# Binder design review: N-acetylmannosamine kinase

The target was N-acetylmannosamine kinase from Geobacillus stearothermophilus.

Target sequence: MRCYIVFDIGGTYVKHAVMNERGDFLEKGRYRSERHDFQRFRDDLLRVVRHAQASYELSGIAISSAGSVDSDIGVIGGSSALPCIHGPNFKDVFGGATGLPVELENDANCAALCTTT

Starting minibinder: PPPPPFASMRRLFARRKREGKPLTSRELRDPARTNLAAFRERRGAGDDDDDDEDFFFASRVVAAFLRVLAAAL

The predicted pose of the binder on its target:
């Protein structure tokens, strides 16, 4: 069964989980968001990926973020609590570092997808 | 056990990509809601605070998760 590592990039915390194709959570965690240094932001996220790869065969990386996400290109535009994430191409950076497919999506649709908060 | 909703999502994403039409938030809304409902059902009838946090996390990431499932085809 294929596994995926999933990230929720928040202003204070980056939350993450390993999920299988059925939607089960196999592992969960979080760490404080790096706001200003993209290289450190990148290294923190990759540390979680490498740790998960020791126990799971990952078939992809899914990243959900607030902000003006361009899911086709792989960049996050606009402004946010995390100035360092605007500009870098997440598909290039994390796909290049891991060899895994990377998909990016805006979390703003949560209210439209679910009536509770 | 019946196939998960994610299998039917792969067919929908592949067909929409073939038609050259980008996915819209409306198109993702119903599939994401279906998958969130399935997520809640698999976790059982628990109403604990931990289950609420797990559901909230799932609701924030479901669209990105569906995209990576489609890309893994």
């Amino acid at each position: 069964m294929r596994c995926y590592i999933v990230f929720d990039i928040g202003g204070t915390y980056v939350k993450h989980a390993v999920m299988n194709e059925r939607g089960d959570f196999l592992e969960k965690g979080r760490y404080r968001s790096e706001r200003h240094d993209f290289q450190r932001f990148r290294d923190d996220l990759l540390r979680v990926v490498r740790h998960a790869q020791a126990s799971y065969e990952l078939s992809g990386i899914a990243i959900s973020s607030a902000g003006s996400v361009d899911s086709d290109i792989g960049v996050i535009g606009g402004s946010s609590a995390l100035p360092c994430i605007h500009g870098p191409n997440f598909k290039d950076v994390f796909g290049g570092a891991t060899g895994l497919p990377v998909e990016l999506e805006n979390d703003a649709n949560c209210a439209a997808l679910c009536t509770t908060t | 056990p019946p196939p998960p909703p994610f299998a039917s999502m792969r067919r929908l994403f592949a067909r929409r990509k073939r038609e050259g039409k980008p996915l819209t938030s409306r198109e993702l809304r119903d599939p994401a809601r279906t998958n969130l409902a399935a997520f809640r059902e698999r976790r059982g009838a628990g109403d604990d605070d931990d289950d609420d946090e797990d559901f909230f996390f799932a609701s924030r990431v479901v669209a990105a998760f569906l995209r990576v499932l489609a890309a893994a085809l």

All structures, and all verdicts on whether a swap helped, hurt or left binding unchanged, were computed rather than measured.

## Helix 3 and its supporting helices

The first candidate carried P4S/F39Y/S59M/R67A. Binder P4 had no regular partner, F39 rested on target F25, and S59 grazed target C110. R67 lay against target S71 and E103 and formed a salt bridge with target E105. The candidate scored far below the starting design, which remained the baseline. No reliable binding arrangement emerged. Losing the arginine's charge pair was a plausible cause, though the swaps could not be separated.

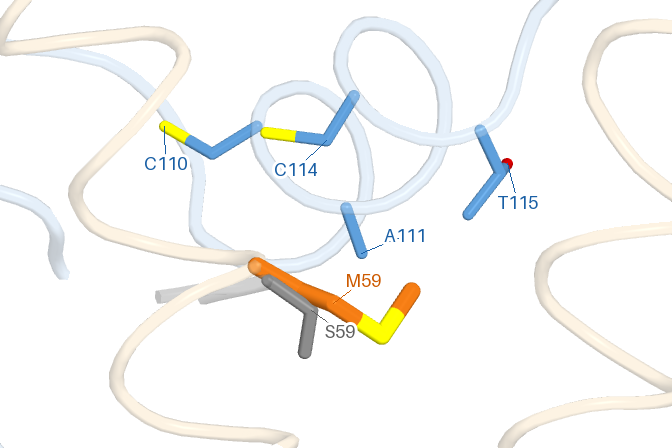
Binder S59M, with the old side chain in gray, the new one in orange, and target C110, A111, C114 and T115 in blue. Only one of the repeated predictions is pictured each time, with dashes for its possible hydrogen bonds; the text goes by what most predictions agree on, which may be fewer bonds.

P2L/R10L/N35F/V68A changed three binder residues without lasting contacts, along with V68, which sat against target Y4, G60, A62 and E103. The combination was expected to enhance affinity and became the baseline. L2 now reached target E21 and F35 covered target G23, while L10 stayed unengaged. A68 retained target Y4 and E103. The added packing may have supplied the gain, since glycine leaves backbone exposed for a ring to lie on.

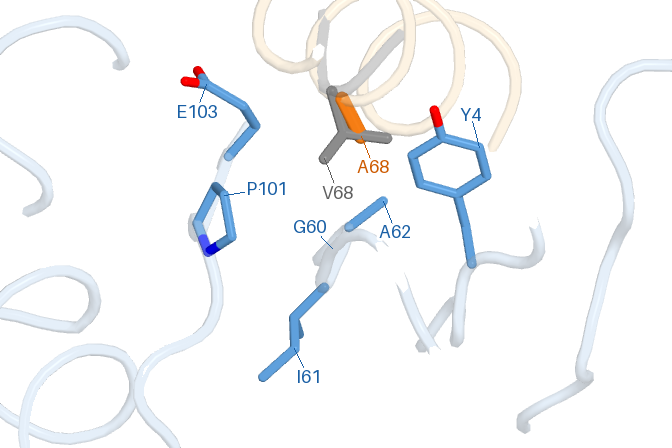
Binder V68A beside target Y4, G60, A62 and E103.

Next came R29A/D54E/S59V/F65Y. Binder R29 skimmed target L113, D54 touched target F25 and paired with target K28, S59 met target C114, and F65 nestled against target Y4 and M19. By the model, this candidate was far less likely to bind, and its placement was uncertain. A tyrosine hydroxyl may have been costly in the nonpolar surroundings of position 65.

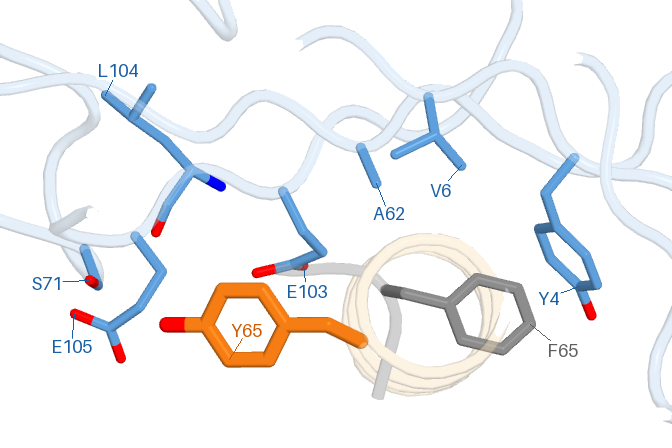
Binder F65Y, overlaid on the earlier design's pose, near target Y4, V6 and A62.

In R42D/D54E/A64G/A68Q, the original R42 hydrogen-bonded to the backbone of target R22, close to that residue's like charge, and paired with target D24. D54 engaged target F25 and K28, A64 lay on target A62, I63 and S64, and A68 met target Y4 and E103. A much weaker binder was expected. No dependable complex was obtained, but reversing the charge near target D24 or loosening the helix with glycine could each have contributed.

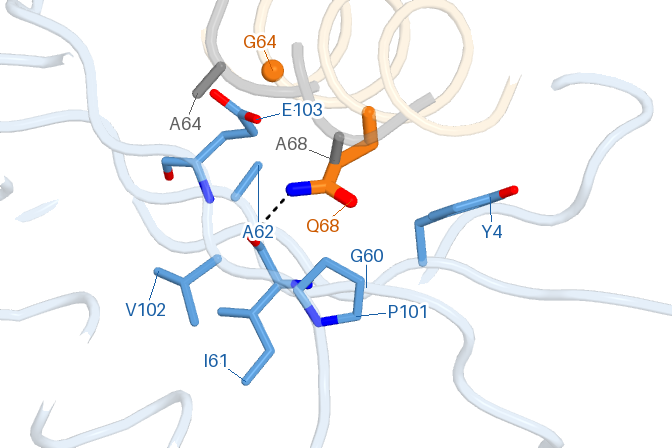
Binder A68Q/A64G facing target Y4, I61, A62 and E103.

## The target strands around Y4 and E105

A63K/L69Y replaced an alanine lying against target E105 and a leucine touching target Y4 and E21. The pair scored above the baseline and was carried forward. K63 formed a salt bridge with target E105 and reached target C110, Y69 kept the leucine's partners, and binder F65 gained contact with target V6. The new charge pair seemed the likelier benefit, although neither swap was tested alone.

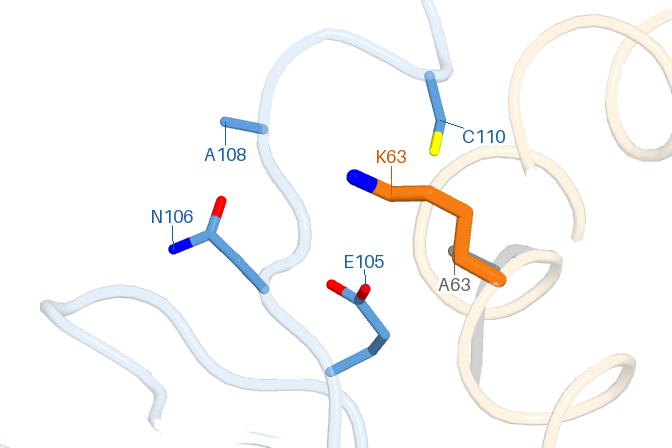
Binder A63K with target E105, N106, A108 and C110.

F35H/A68R altered the ring resting on target M19 and G23 and the alanine beside target Y4 and E103. It was expected to reduce affinity sharply, and the binder could not be placed with confidence. Arginine might in principle pair with target E103, but it probably needed more room than this closely fitted helix face offered.

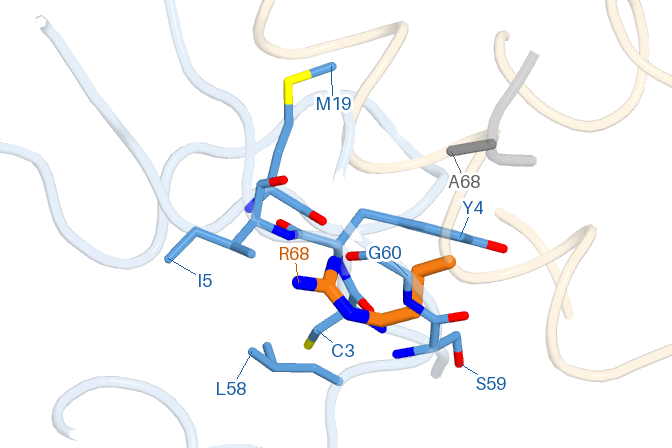
Binder A68R, superimposed on the earlier design's pose, near target Y4, M19 and G60.

A68V/Y69M restored valine where alanine touched target Y4 and E103, and replaced the tyrosine against target Y4 and E21. Predicted affinity was essentially unchanged, so the baseline stood. V68 added target G60, I61, A62 and P101 to its neighbors, and M69 kept the tyrosine's partners. Elsewhere, binder P22 left target D72 and F35 left target M19. Extra packing here may have been offset by those losses.

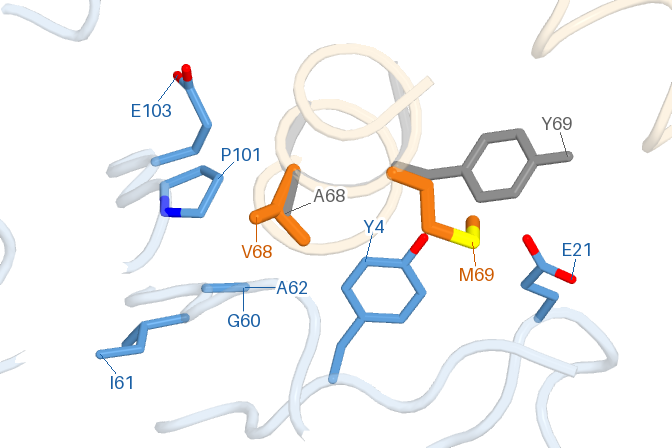
Binder A68V/Y69M among target Y4, E21, A62, P101 and E103.

Both swaps in F35K/R40K lay in helix 2, where F35 covered target M19 and G23 and R40 brushed target T117. The candidate scored far below the baseline and gave no trustworthy pose. Because R40K preserved the charge at a marginal contact, exchanging the aromatic ring for a charged chain was the stronger suspect.

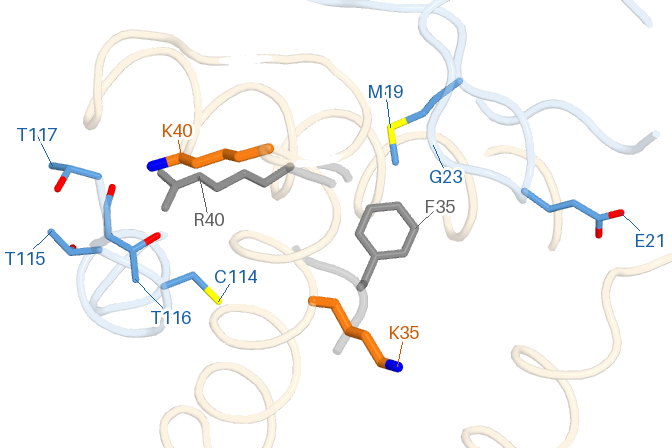
Binder F35K/R40K, laid over the earlier design's pose, with target M19, G23, C114 and T117.

L36Y/E53D/K63I/A68D touched two light contacts, L36 with target C114 and E53 with target K15. It also replaced K63, which engaged target E105 and C110, and A68, next to target Y4 and E103. Binding was far less likely, by the model, and the geometry was unresolved. Removing a positive charge and adding an acid probably suited the target's glutamate-bearing strand poorly.

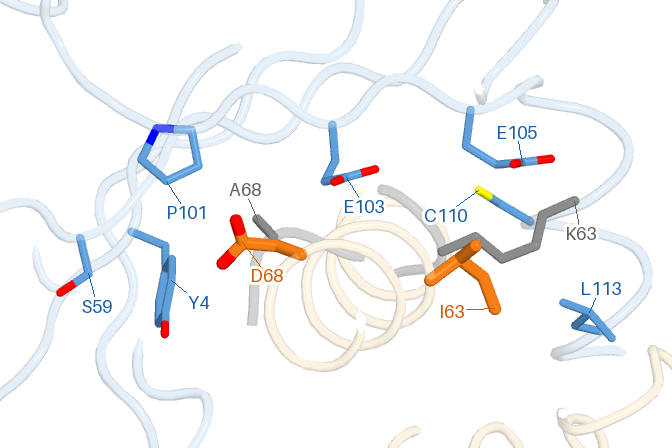
Binder K63I/A68D opposite target Y4, E103, E105 and C110.

Before V62L/K63R/A71H/A72P, binder V62 and K63 both touched target C110, and K63 paired with target E105. A71 met target E103, while A72 rested on target Y4 and made a backbone hydrogen bond to target R2. The swaps were expected to reduce affinity greatly. L62 and R63 preserved their contacts and H71 added target P101, but P72 lost its partners. Other contacts were traded, including the loss of binder S25's hydrogen bond to target E105. Proline, which lacks an amide hydrogen, may have disrupted the end of helix 3.

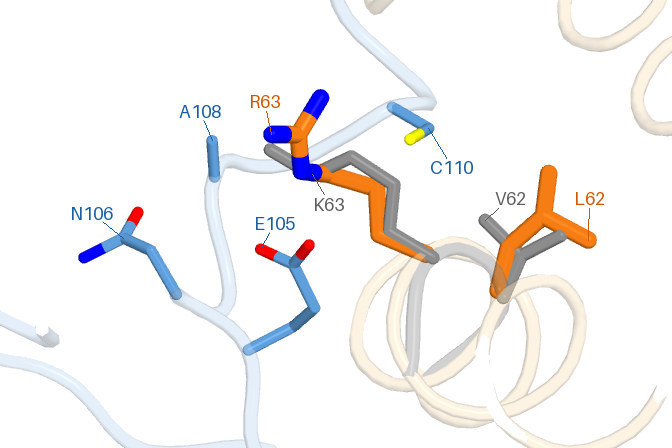
Binder K63R/V62L beside target E105, N106, A108 and C110.

## The target loop from E21 to F25 and its neighbors

F35L/F55H exchanged two binder phenylalanines, the first on target M19 and G23 and the second on target C114. This was expected to be a far weaker binder, and no convincing arrangement was found. Leucine's lack of a flat face or histidine's greater polarity could have undermined the packing.

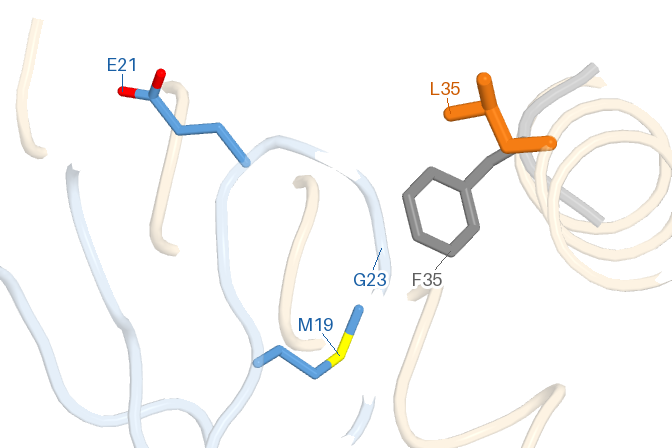
Binder F35L near target M19, E21 and G23.

In P1L/L2F/F57M/R67T, the old P1 grazed target E21 and L2 leaned on it. F57 was surrounded by target V6, D8, K15, H16, A17 and F25, and R67 engaged target S71, E103 and E105. The candidate scored far below the baseline, with no well-defined complex. Methionine may have filled the ring's pocket poorly, and threonine could not replace the salt bridge to target E105.

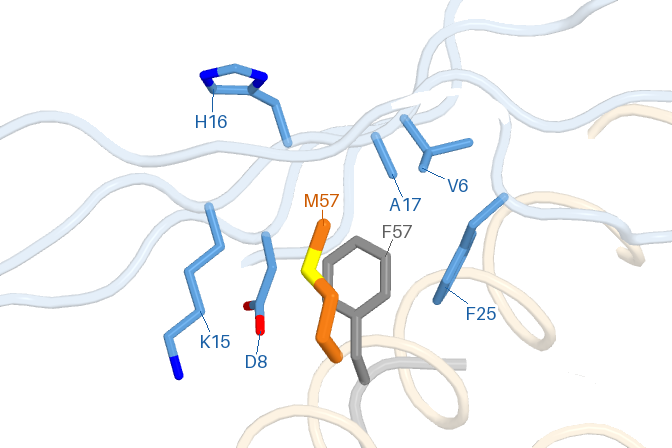
Binder F57M amid target V6, D8, K15, H16, A17 and F25.

E53R/Y69D changed a glutamate at the fringe of target K15 and the tyrosine on target Y4 and E21. The model made this candidate much less likely to bind and left its position in doubt. Repulsion was a reasonable explanation at either site, with arginine introduced near a target lysine and aspartate near a target glutamate.

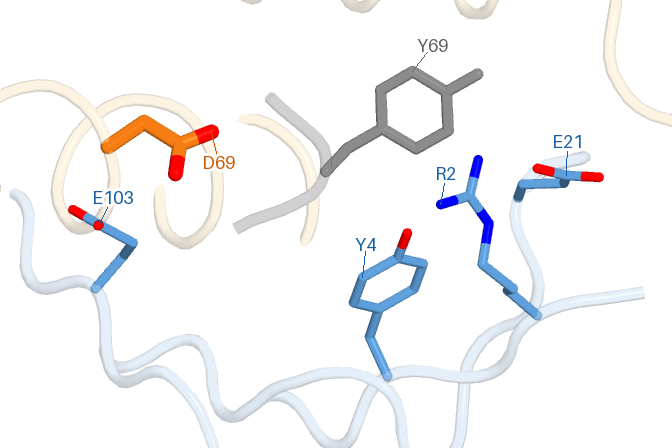
Binder Y69D, overlaid on the earlier design's pose, with target R2, Y4, E21 and E103.

## The central strands and the edge near target C110

F35L/R43N/S59K/K63S followed. Binder F35 lay on target M19 and G23, R43 had no persistent partner, S59 skimmed target C110 and A111, and K63 held its salt bridge to target E105. A large reduction in affinity was expected. L35 only brushed target R22 and G23, N43 stayed free, and K59 reached target C110. S63 touched target E105 without a charge pair, and binder A68 traded target Y4 for target A62. Thinner packing at 35 and the missing salt bridge were the likely costs.

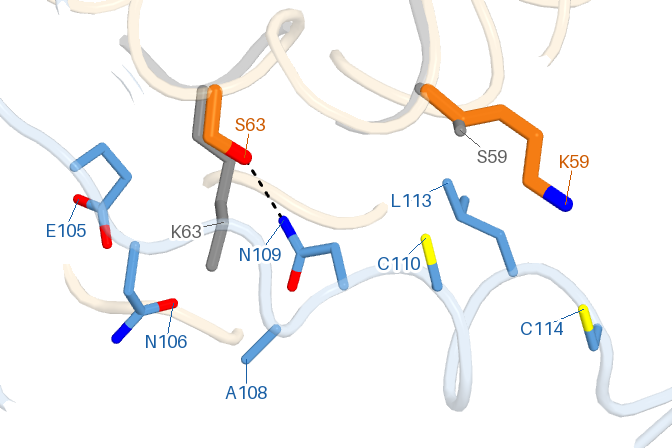
Binder K63S/S59K alongside target E105, C110, L113 and C114.

L36I/D54W/A64R/Y69W replaced L36, at the margin of target C114, and D54, on target F25 and K28. It also changed A64, against target A62 through S64, and Y69, on target Y4 and E21. The candidate was expected to be a much weaker binder and had no credible pose. Arginine probably could not fit where alanine met the strand, and tryptophan at 54 could not form the aspartate's salt bridge.

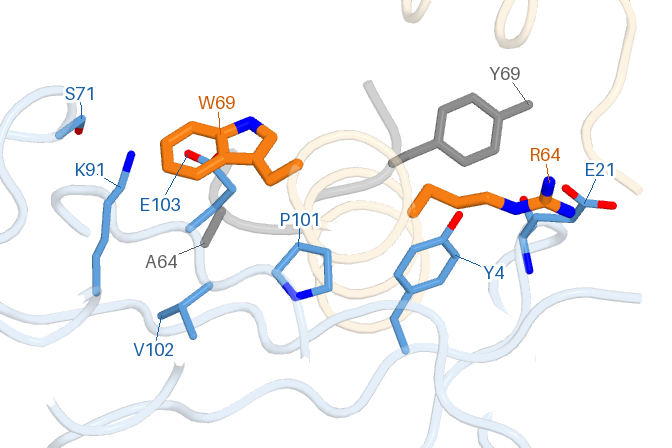
Binder A64R/Y69W, superimposed on the earlier design's pose, near target Y4, E21, S71 and E103.

In A37V/R60M/R67I/L73F, the original A37 had no regular partner and L73 grazed target R2. R60 formed salt bridges with target D8 and D107 and a backbone hydrogen bond to target S64, while R67 paired with target E105. The result scored far below the baseline and could not be positioned reliably. Replacing both arginines with nonpolar residues probably left target acids buried without compensation.

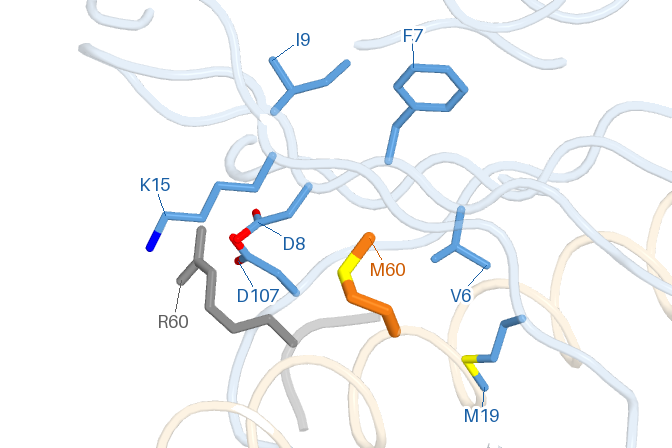
Binder R60M, laid over the earlier design's pose, near target V6, D8, K15 and D107.

Before L36M/A37E/R42H/F65G, binder L36 brushed target C114, A37 was unengaged, R42 hydrogen-bonded to the backbone of target R22, and F65 sat among target Y4, V6 and M19. By the model, the candidate was far less likely to bind. M36 found target L113 and E37 stayed free, but H42 lost its contact and G65 only skimmed target Y4 and A62. The binder shifted, shedding contacts with target G23, D72 and C110. Removing the ring at 65 likely cost it a hydrophobic anchor.

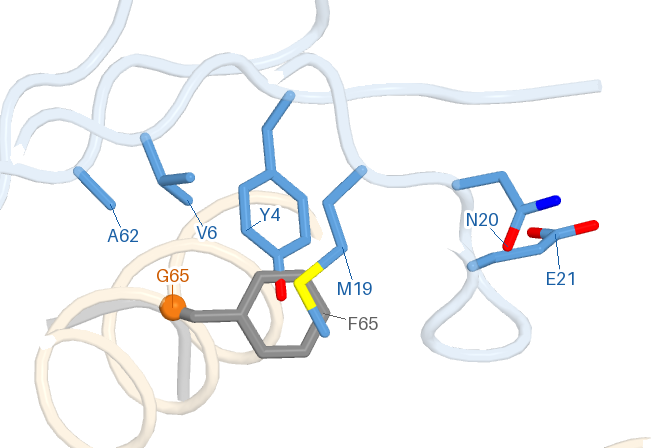
Binder F65G with target Y4, V6, M19 and A62.

F6L/F56A/S59A/Y69Q changed two phenylalanines without lasting target contacts, the serine grazing target C110 and A111, and the tyrosine on target Y4 and E21. It was expected to be a stronger binder and became the baseline. L6 met target R22, A59 settled on target A111, A56 remained unengaged, and Q69 kept the tyrosine's partners. However, binder R60 lost its salt bridge to target D107 and approached the like charge of target K15, while K63 left target C110. The new packing may have helped, but these mixed changes did not clearly explain the gain.

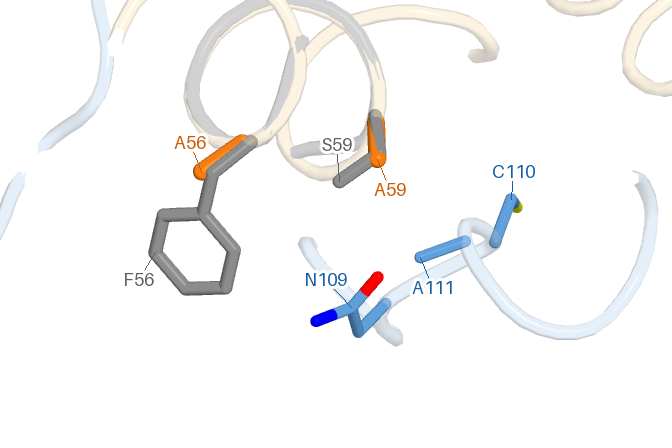
Binder S59A/F56A beside target N109, C110 and A111.

## The interface as a whole

That candidate was the best overall and scored far above the starting design. It carried P2L/F6L/R10L/N35F/F56A/S59A/A63K/V68A/L69Q.

Final sequence: PLPPPLASMLRLFARRKREGKPLTSRELRDPARTFLAAFRERRGAGDDDDDDEDFAFAARVVKAFLRAQAAAL

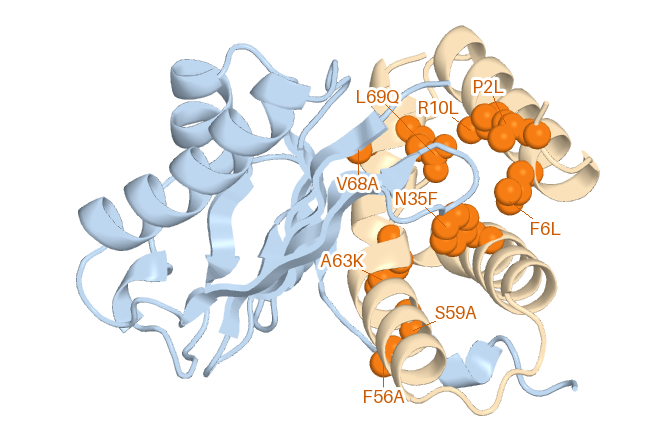
The final complex, with the target in pale blue, the binder in pale orange, and side chains that differ from the start as orange spheres.

The predictions favored a binder with helix 3 laid closely across the target's strands. Because every candidate combined swaps, the preferences of individual positions remained inferences. Binder F57, V61 and F65 supplied the nonpolar core around target V6. Small side chains suited the closest approaches: alanine at 64, and alanine or valine at 68. Positive residues at 60, 63 and 67 complemented target D8 and E105, while binder D54 paired with target K28.

Around that core, the predictions favored phenylalanines at binder positions 35 and 39, over target G23 and F25, and leucines at 2 and 6, near target E21 and R22. Position 69 was more permissive, accommodating leucine, tyrosine, methionine or glutamine. The candidates with poor predictions suggested what to avoid: replacing the interface phenylalanines, removing the basic residues that face target acids, putting long or charged side chains at 64 or 68, adding an acid at 69, or introducing proline at 72.